Researcher: The target is a Sel1 repeat family protein from Thiothrix, possibly just one domain of it: MSKFPLLAFLVVFSVSANESPPTSPVPTPTNEIILDLQSEDPYVQNNLGWKYESGNGVPRNDSEAVKWFRKSAEQGNPYGQFNLGWMYENGRGIPHDLTQARQWYQRAATQGLGYAQEAMLRLGQQ

The starting design is an antibody Fv: VH: EVQLVESGGGLVQPGGSLRLSCAASGLFSDRSSMSWVRQAPGKGLEWVSVFYGSGSTYNADSVKGRFTISRDNSKNTLYLQMNSLRAEDTAVYYCARAYYYGDSVVWGQGTTVTVSS VL: DIQMTQSPSSLSASVGDRVTITCRASQSIGRFLNWYQQKPGKAPKLLIYAASFLLSGVPSRFSGSGSGTDFTLTISSLQPEDFAIYYCQEDGNLGSPYTFGPGTKVDIK

Here is the predicted structure of the unmutated complex.
């Protein structure tokens, strides 16, 4: 039915991440991540956003994820546009903003991305 | 990171029912889709049904009205309820999870459904 | 519904040959096309997404191209382990997600 806002950061399925921050040193980025950080390819930028969001090869960081999804989205990558829209819809790494979410979803949906088309229908029914 | 294990296949008579399960070992995401895909013996892959992270579902025309996909978040399990089974539903049924990027797709090893008298 | 077709339905080629497989969608799907490889008795393996982007670990001899309705998978120098069936798959339209092409069987001479 309704989704739990990710203010809880997938807390239901993993742990109360916001309540138990890691005490370990921040890991050094891999060579793959270092090369990704230098890329202007919007698909690499979108994947980098996902790596920050999931903590894959870097410590999890929603604000960095938004930054990289935005770089990808502004270059017209529909996956980046969809992911940026999702971050706005859920207030992850950026304040909640349904107007921005719909605008970014619409750009991706216009390019034919089915996930974005589904998101537009879902939000239109609310 | 995620493993998918299908179960519930078997031999069933035409007109019968069967429920397939797909147990996931990893995190459930609102930005992934989960699907059932089948492959009849010696034939190609056929998409059957999808459950989007939003809760929206879609079925292929060949199974509309007969199959229902569902997801139990507390058990981290995807289901396919198959009713009014026909001989042409005989196949290996795969569960698959895709993130919305297309580059993170996990498949199970399949469960076999045989519909025959 | 989107219908997907592939050509050829099968082919035989020698090790080292350049192999080209085409896929056509019945209506535009933008760049939202995936290529899968399936070996006997195994689940399908994703090689390429968004028409042209190789997954990590996929050999660079594989490449994809196209947008709209016409797409191509190319193996630049066929290897013995490339014996498989290759499927294209639509991944962009709501209401008919994940529609597969009929497959192309690649046999090594």
């Amino acid at each position: 039915m309704s989704k739990f806002p990710l203010l809880a950061f997938l807390v239901v399925f993993s742990v109360s991440a916001n309540e138990s921050p890691p005490t370990s040193p921040v890991p050094t980025p891999t060579n793959e991540i270092i090369l990704d950080l230098q890329s202007e390819d919007p698909y690499v930028q979108n994947n980098l956003g996902w790596k920050y969001e999931s903590g894959n090869g870097v410590p999890r960081n929603d604000s960095e994820a938004v930054k990289w999804f935005r770089k990808s989205a502004e270059q017209g990558n529909p996956y980046g546009q969809f992911n940026l829209g999702w971050m706005y819809e859920n207030g992850r790494g950026i304040p909640h903003d349904l107007t921005q979410a719909r605008q970014w979803y619409q750009r991706a949906a216009t390019q034919g991305l089915g996930y974005a088309q589904e998101a537009m229908l879902r939000l239109g029914q609310q | 990171e995620v493993q998918l294990v299908e179960s519930g296949g078997g031999l069933v008579q035409p007109g019968g029912s069967l429920r397939l399960s797909c147990a996931a070992s990893g995190l459930f995401s609102d930005r992934s889709s989960m699907s059932w895909v089948r492959q009849a013996p010696g034939k190609g892959l056929e998409w059957v049904s999808v459950f989007y992270g939003s809760g929206s579902t879609y079925n292929a025309d060949s199974v509309k009205g007969r199959f229902t996909i569902s997801r139990d978040n507390s058990k981290n399990t995807l289901y396919l309820q198959m009713n009014s089974l026909r001989a042409e539903d005989t196949a290996v049924y795969y569960c698959a999870r895709a993130y919305y990027y297309g580059d993170s797709v996990v498949w199970g090893q399949g469960t076999t459904v045989t519909v025959s008298s | 519904d989107i219908q997907m077709t592939q050509s050829p339905s099968s082919l035989s080629a020698s090790v080292g040959d350049r192999v080209t497989i085409t896929c056509r969608a019945s209506q535009s799907i933008g760049r939202f096309l995936n290529w899968y490889q399936q070996k006997p008795g195994k689940a399908p393996k994703l090689l390429i997404y968004a028409a042209s982007f190789l997954l990590s670990g996929v050999p660079s001899r594989f490449s994809g191209s196209g947008s709209g309705t016409d797409f191509t998978l190319t193996i630049s120098s066929l290897q013995p382990e490339d014996f498989a069936i290759y499927y294209c798959q639509e991944d962009g339209n709501l209401g008919s997600p994940y529609t597969f092409g009929p497959g192309t069987k690649v046999d090594i001479k």

How does it sit?

Modeller: All structures and binding outcomes here are computed rather than measured. Numbering runs sequentially along each chain; binder residues carry VH or VL, and the rest are the target's. The Fv covers a mostly helical surface. VH meets Trp50, Glu53, Phe82, Trp86, Tyr115 and Glu118, while VL reaches Tyr43, Tyr79 and the Gly112 loop.

Researcher: The first candidate is VH R31M/VL F32Y. VH Arg31 forms a salt bridge with Glu53, hydrogen-bonds to Asn83 and rests against Phe82 and Trp86. VL Phe32 touches Pro78, Tyr79, Gly112 and Leu113. What happens?

Modeller: The pair is computed to be unfavorable, and the Fv cannot be placed reliably. Losing the salt bridge may matter, but the two effects cannot be separated.

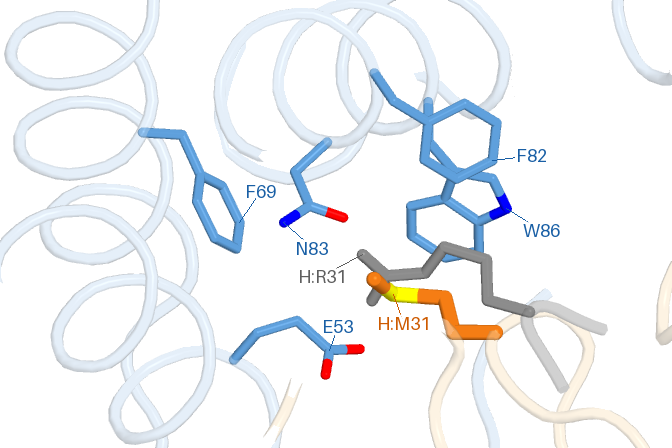
VH R31M near target Glu53, Phe82, Asn83 and Trp86, with the old side chain gray, the new one orange and target residues blue. In every panel, a dashed line is a polar contact in that particular model; the description keeps to bonds found in a majority of the models.

Researcher: What about VH R31Y alone, replacing that same partner of Glu53?

Modeller: It is computed to be unfavorable, again with an uncertain placement. Tyrosine could stack against aromatic neighbors, but presumably misses arginine's positive charge.

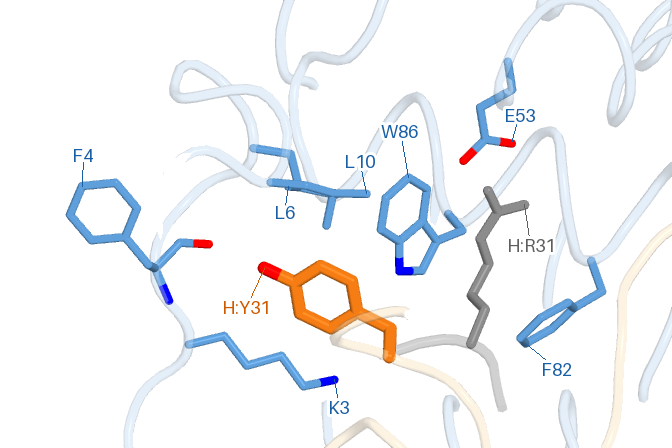
VH R31Y laid onto the earlier pose, with target Glu53, Phe82 and Trp86.

Researcher: Next is VH Y52N/G53K. VH Tyr52 lies against Tyr115 and Glu118; VH Gly53 has no lasting contact.

Modeller: This candidate is computed to be unfavorable, with no dependable binding geometry. The lost ring or a lysine crowding the loop could be responsible.

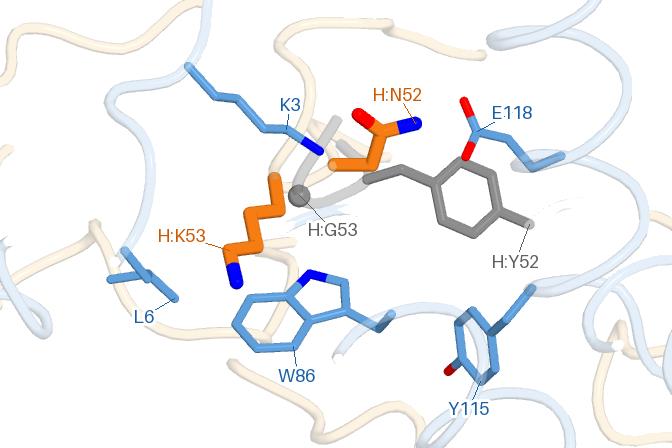
VH Y52N/G53K laid onto the earlier pose, with target Trp86, Tyr115 and Glu118.

Researcher: And VH S56R/D103E? VH Ser56 hydrogen-bonds to Glu118, and VH Asp103 only grazes Asn47.

Modeller: Together they are computed to be favorable, giving a new best design so far. VH Arg56 reaches Leu121, VH Glu103 hydrogen-bonds to Asn47, and VL Phe53 picks up Val44. Longer side chains probably span gaps better, though neither replacement can be credited alone.

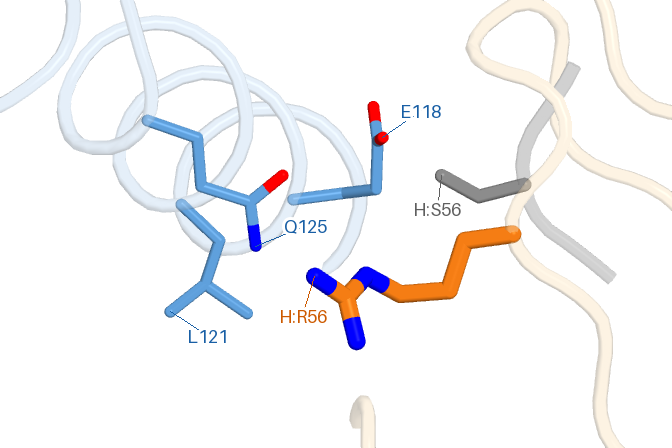
VH S56R with target Glu118, Leu121 and Gln125.

Researcher: On that design, how does VL F32T fare? The ring covers Pro78, Tyr79 and the stretch from Gln111 to Leu113.

Modeller: It is computed to be about neutral and is not kept. Threonine retains only Tyr79, and VL Tyr49 loses that residue, while VH Tyr100 gains Asn83. The ring may contribute less than its footprint suggests.

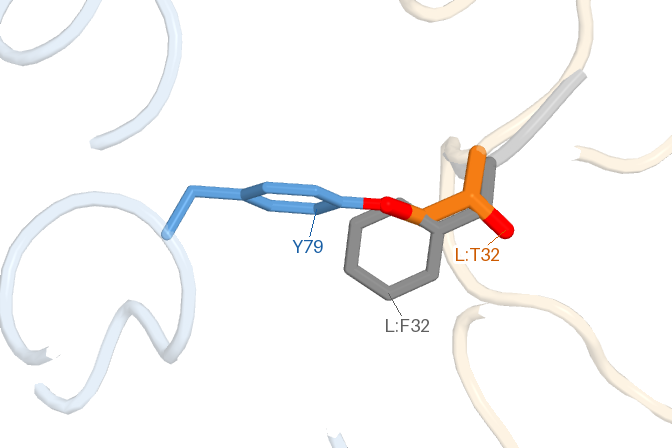
VL F32T with target Tyr79, the old binder laid onto the new pose.

Researcher: VH Ser32 has no consistent contact with the target. What does VH S32F do?

Modeller: The replacement is computed to be unfavorable. Phenylalanine finds no partner either. VH Arg56 gains packing on Glu118 and VH Glu103 loses packing on Asn47, but these shifts offer no clear explanation.

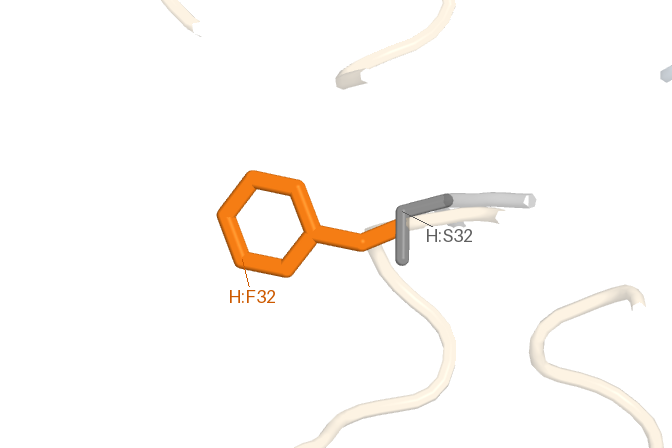
VH S32F, with no target residue close enough to be drawn.

Researcher: Consider VH Y52E/R56G. The tyrosine touches Tyr115 and Glu118, and the arginine touches Leu121.

Modeller: That combination is computed to be strongly unfavorable, leaving the placement in doubt. It strips away packing and likely sets a negative charge beside Glu118; either could hurt.

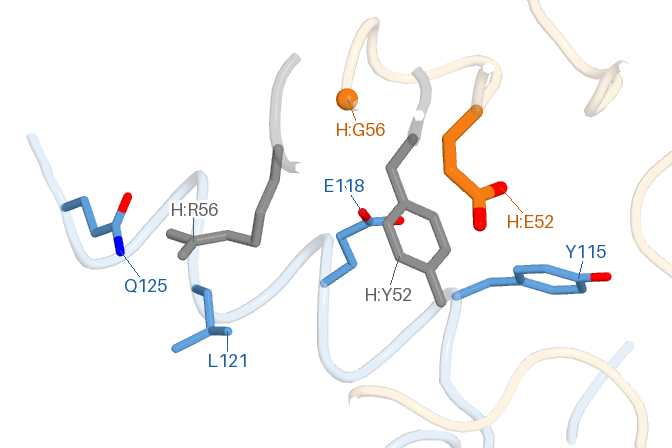
VH Y52E/R56G with target Tyr115, Glu118 and Leu121.

Researcher: In the best design so far, VL Arg31 leans on Tyr43. What about VL R31N?

Modeller: This one is computed to be favorable and is carried forward. Asparagine hydrogen-bonds to Tyr43, and VH Glu103 gains contact with Trp50. A short amide may hold that bond more readily than a flexible arginine.

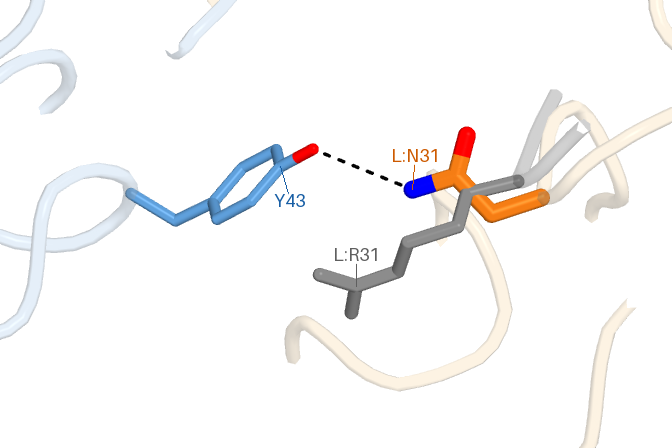
VL R31N with target Tyr43.

Researcher: VL Phe53 also rests on Tyr43. How does VL F53R compare?

Modeller: Arginine is computed to be favorable here, so it joins the best design so far. It keeps the Tyr43 contact and adds a salt bridge with Asp41, the likely source of the gain. Elsewhere, VL Asn93 forms hydrogen bonds with Gln117 and the Gly112 backbone.

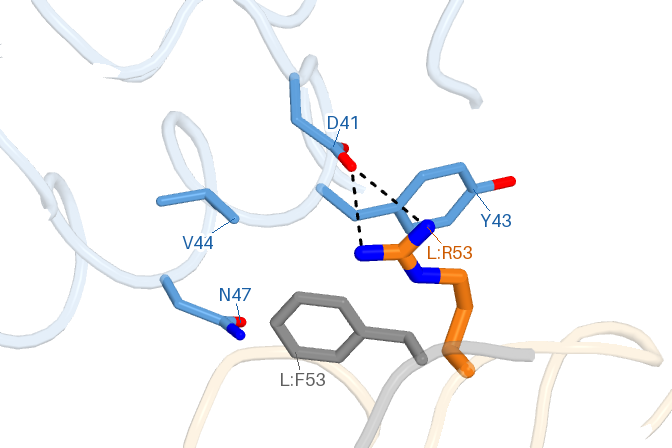
VL F53R with target Asp41, Tyr43, Val44 and Asn47.

Researcher: Then VH R31Q, where arginine still engages Glu53, Phe82, Asn83 and Trp86?

Modeller: Glutamine is computed to be highly unfavorable, and no reliable pose emerges. It can donate hydrogen bonds but, like methionine and tyrosine, is uncharged. That points to the Glu53 salt bridge as an anchor.

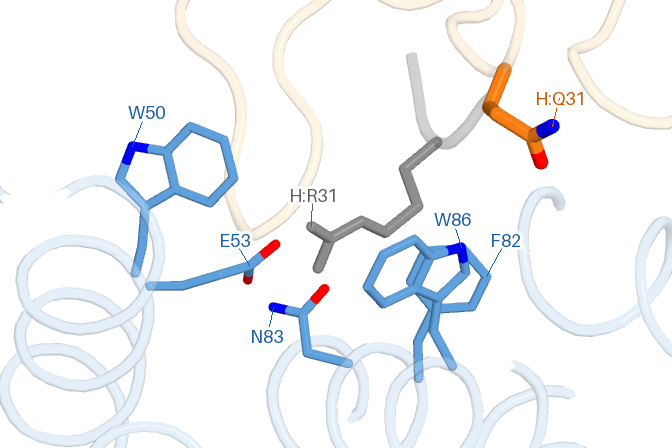
VH R31Q laid onto the earlier pose, with target Trp50, Glu53, Asn83 and Trp86.

Researcher: What of VL L94T? The leucine nestles among Gly114, Gln117, Glu118 and Leu121, with a backbone hydrogen bond to Gln117.

Modeller: The change is computed to be unfavorable. Threonine keeps that bond and adds another to Gln117, but loses the packing. Neighbors shift too: VH Tyr58 bonds to Glu118, while VH Tyr100 leaves Tyr115 and VL Asn93 loses its Gly112 bond. The polar gains apparently cannot replace leucine's hydrophobic fit.

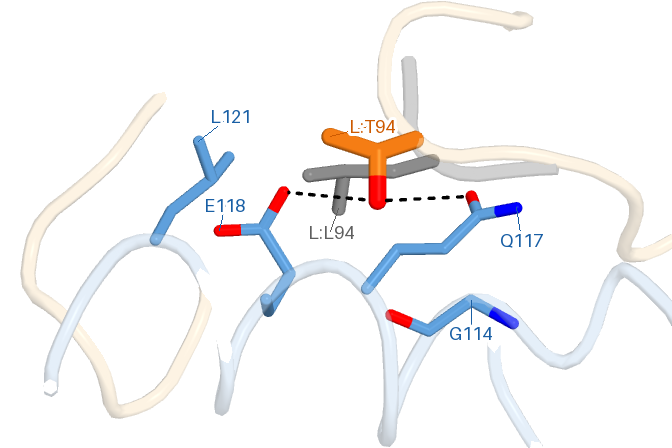
VL L94T with target Gly114, Gln117, Glu118 and Leu121.

Researcher: VH Tyr101 sits against Trp50. What happens with VH Y101N?

Modeller: It is computed to be favorable and becomes the best design so far. Asparagine still touches Trp50, and VH Arg31, VH Tyr99 and VH Tyr100 now pack there too, although VH Arg31 leaves Phe82. The smaller residue perhaps lets its neighbors close around the tryptophan.

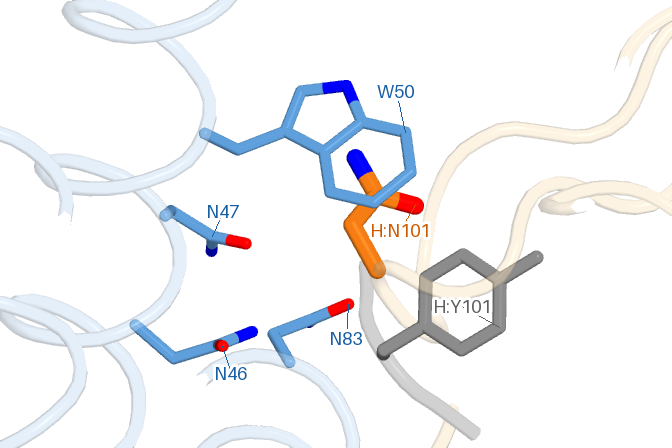
VH Y101N with target Asn46, Asn47, Trp50 and Asn83.

Researcher: VH Asp30 now packs against Trp86 and hydrogen-bonds to it. And VH D30S?

Modeller: Serine is computed to be unfavorable. The hydrogen bond survives without the packing, VH Asn101 slips off Trp50, and VH Arg31 regains Phe82. Serine may be too small to brace the loop against Trp86.

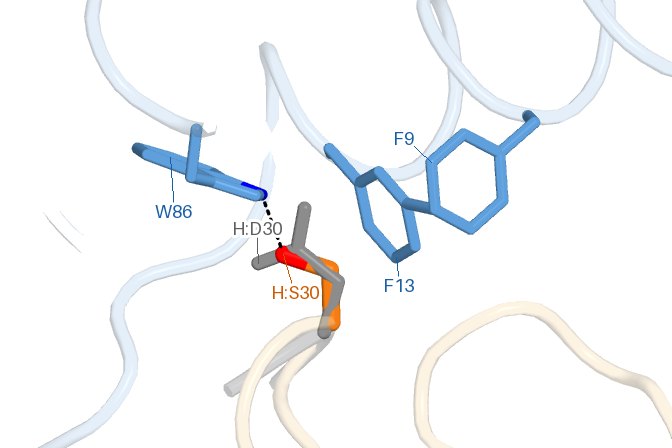
VH D30S with target Phe9, Phe13 and Trp86, the old binder laid onto the new pose.

Researcher: How about VH N101Y/VL L94Y? The asparagine touches Trp50; the leucine contacts Gly114, Gln117, Glu118 and Leu121.

Modeller: The two are computed to be markedly unfavorable. VH Tyr101 loses Trp50 and only brushes Asn46, Asn47 and Tyr79. VL Tyr94 keeps leucine's partners except Gly114. Both rings may be too bulky, but this candidate also undoes an earlier gain, so the share due to VL Tyr94 is unclear.

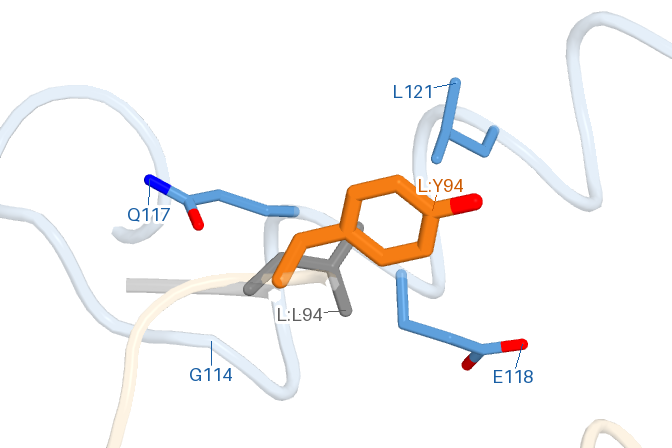
VL L94Y with target Gly114, Gln117, Glu118 and Leu121.

Researcher: Which design is best overall?

Modeller: The one carrying VH S56R/Y101N/D103E and VL R31N/F53R, computed to be far more favorable than the start, with a confidently predicted interface: VH: EVQLVESGGGLVQPGGSLRLSCAASGLFSDRSSMSWVRQAPGKGLEWVSVFYGSGRTYNADSVKGRFTISRDNSKNTLYLQMNSLRAEDTAVYYCARAYYNGESVVWGQGTTVTVSS VL: DIQMTQSPSSLSASVGDRVTITCRASQSIGNFLNWYQQKPGKAPKLLIYAASRLLSGVPSRFSGSGSGTDFTLTISSLQPEDFAIYYCQEDGNLGSPYTFGPGTKVDIK

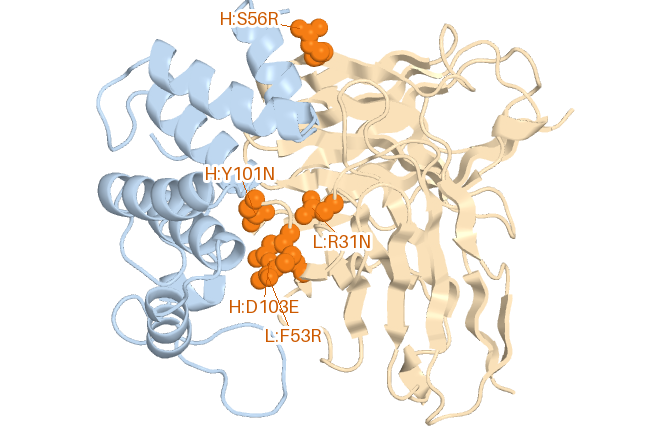
The final complex, with the target pale blue, the binder pale orange and side chains that differ from the start as orange spheres.

Researcher: What does this target want from a binder?

Modeller: The predictions favor arginines facing its acidic residues: above all VH Arg31 at Glu53, and also VL Arg53 at Asp41. VH Arg56 bridges to Glu118 in the final design, though its benefit is seen only alongside VH Glu103, which bonds to Asn47.

They favor compact amides at VL Asn31, bonding to Tyr43, and VH Asn101, leaving room for VH Tyr99 and VH Tyr100 around Trp50. Packing is preferred from VL Leu94 near Leu121 and VH Asp30 on Trp86. VH Tyr52 against Tyr115 looks worth keeping, though it is never replaced alone, while VL Phe32 can shrink to threonine.

The predictions argue against removing the charge at VH Arg31, adding bulk at VH Ser32 or VH Asn101, and trading the fit of VL Leu94 for an extra hydrogen bond.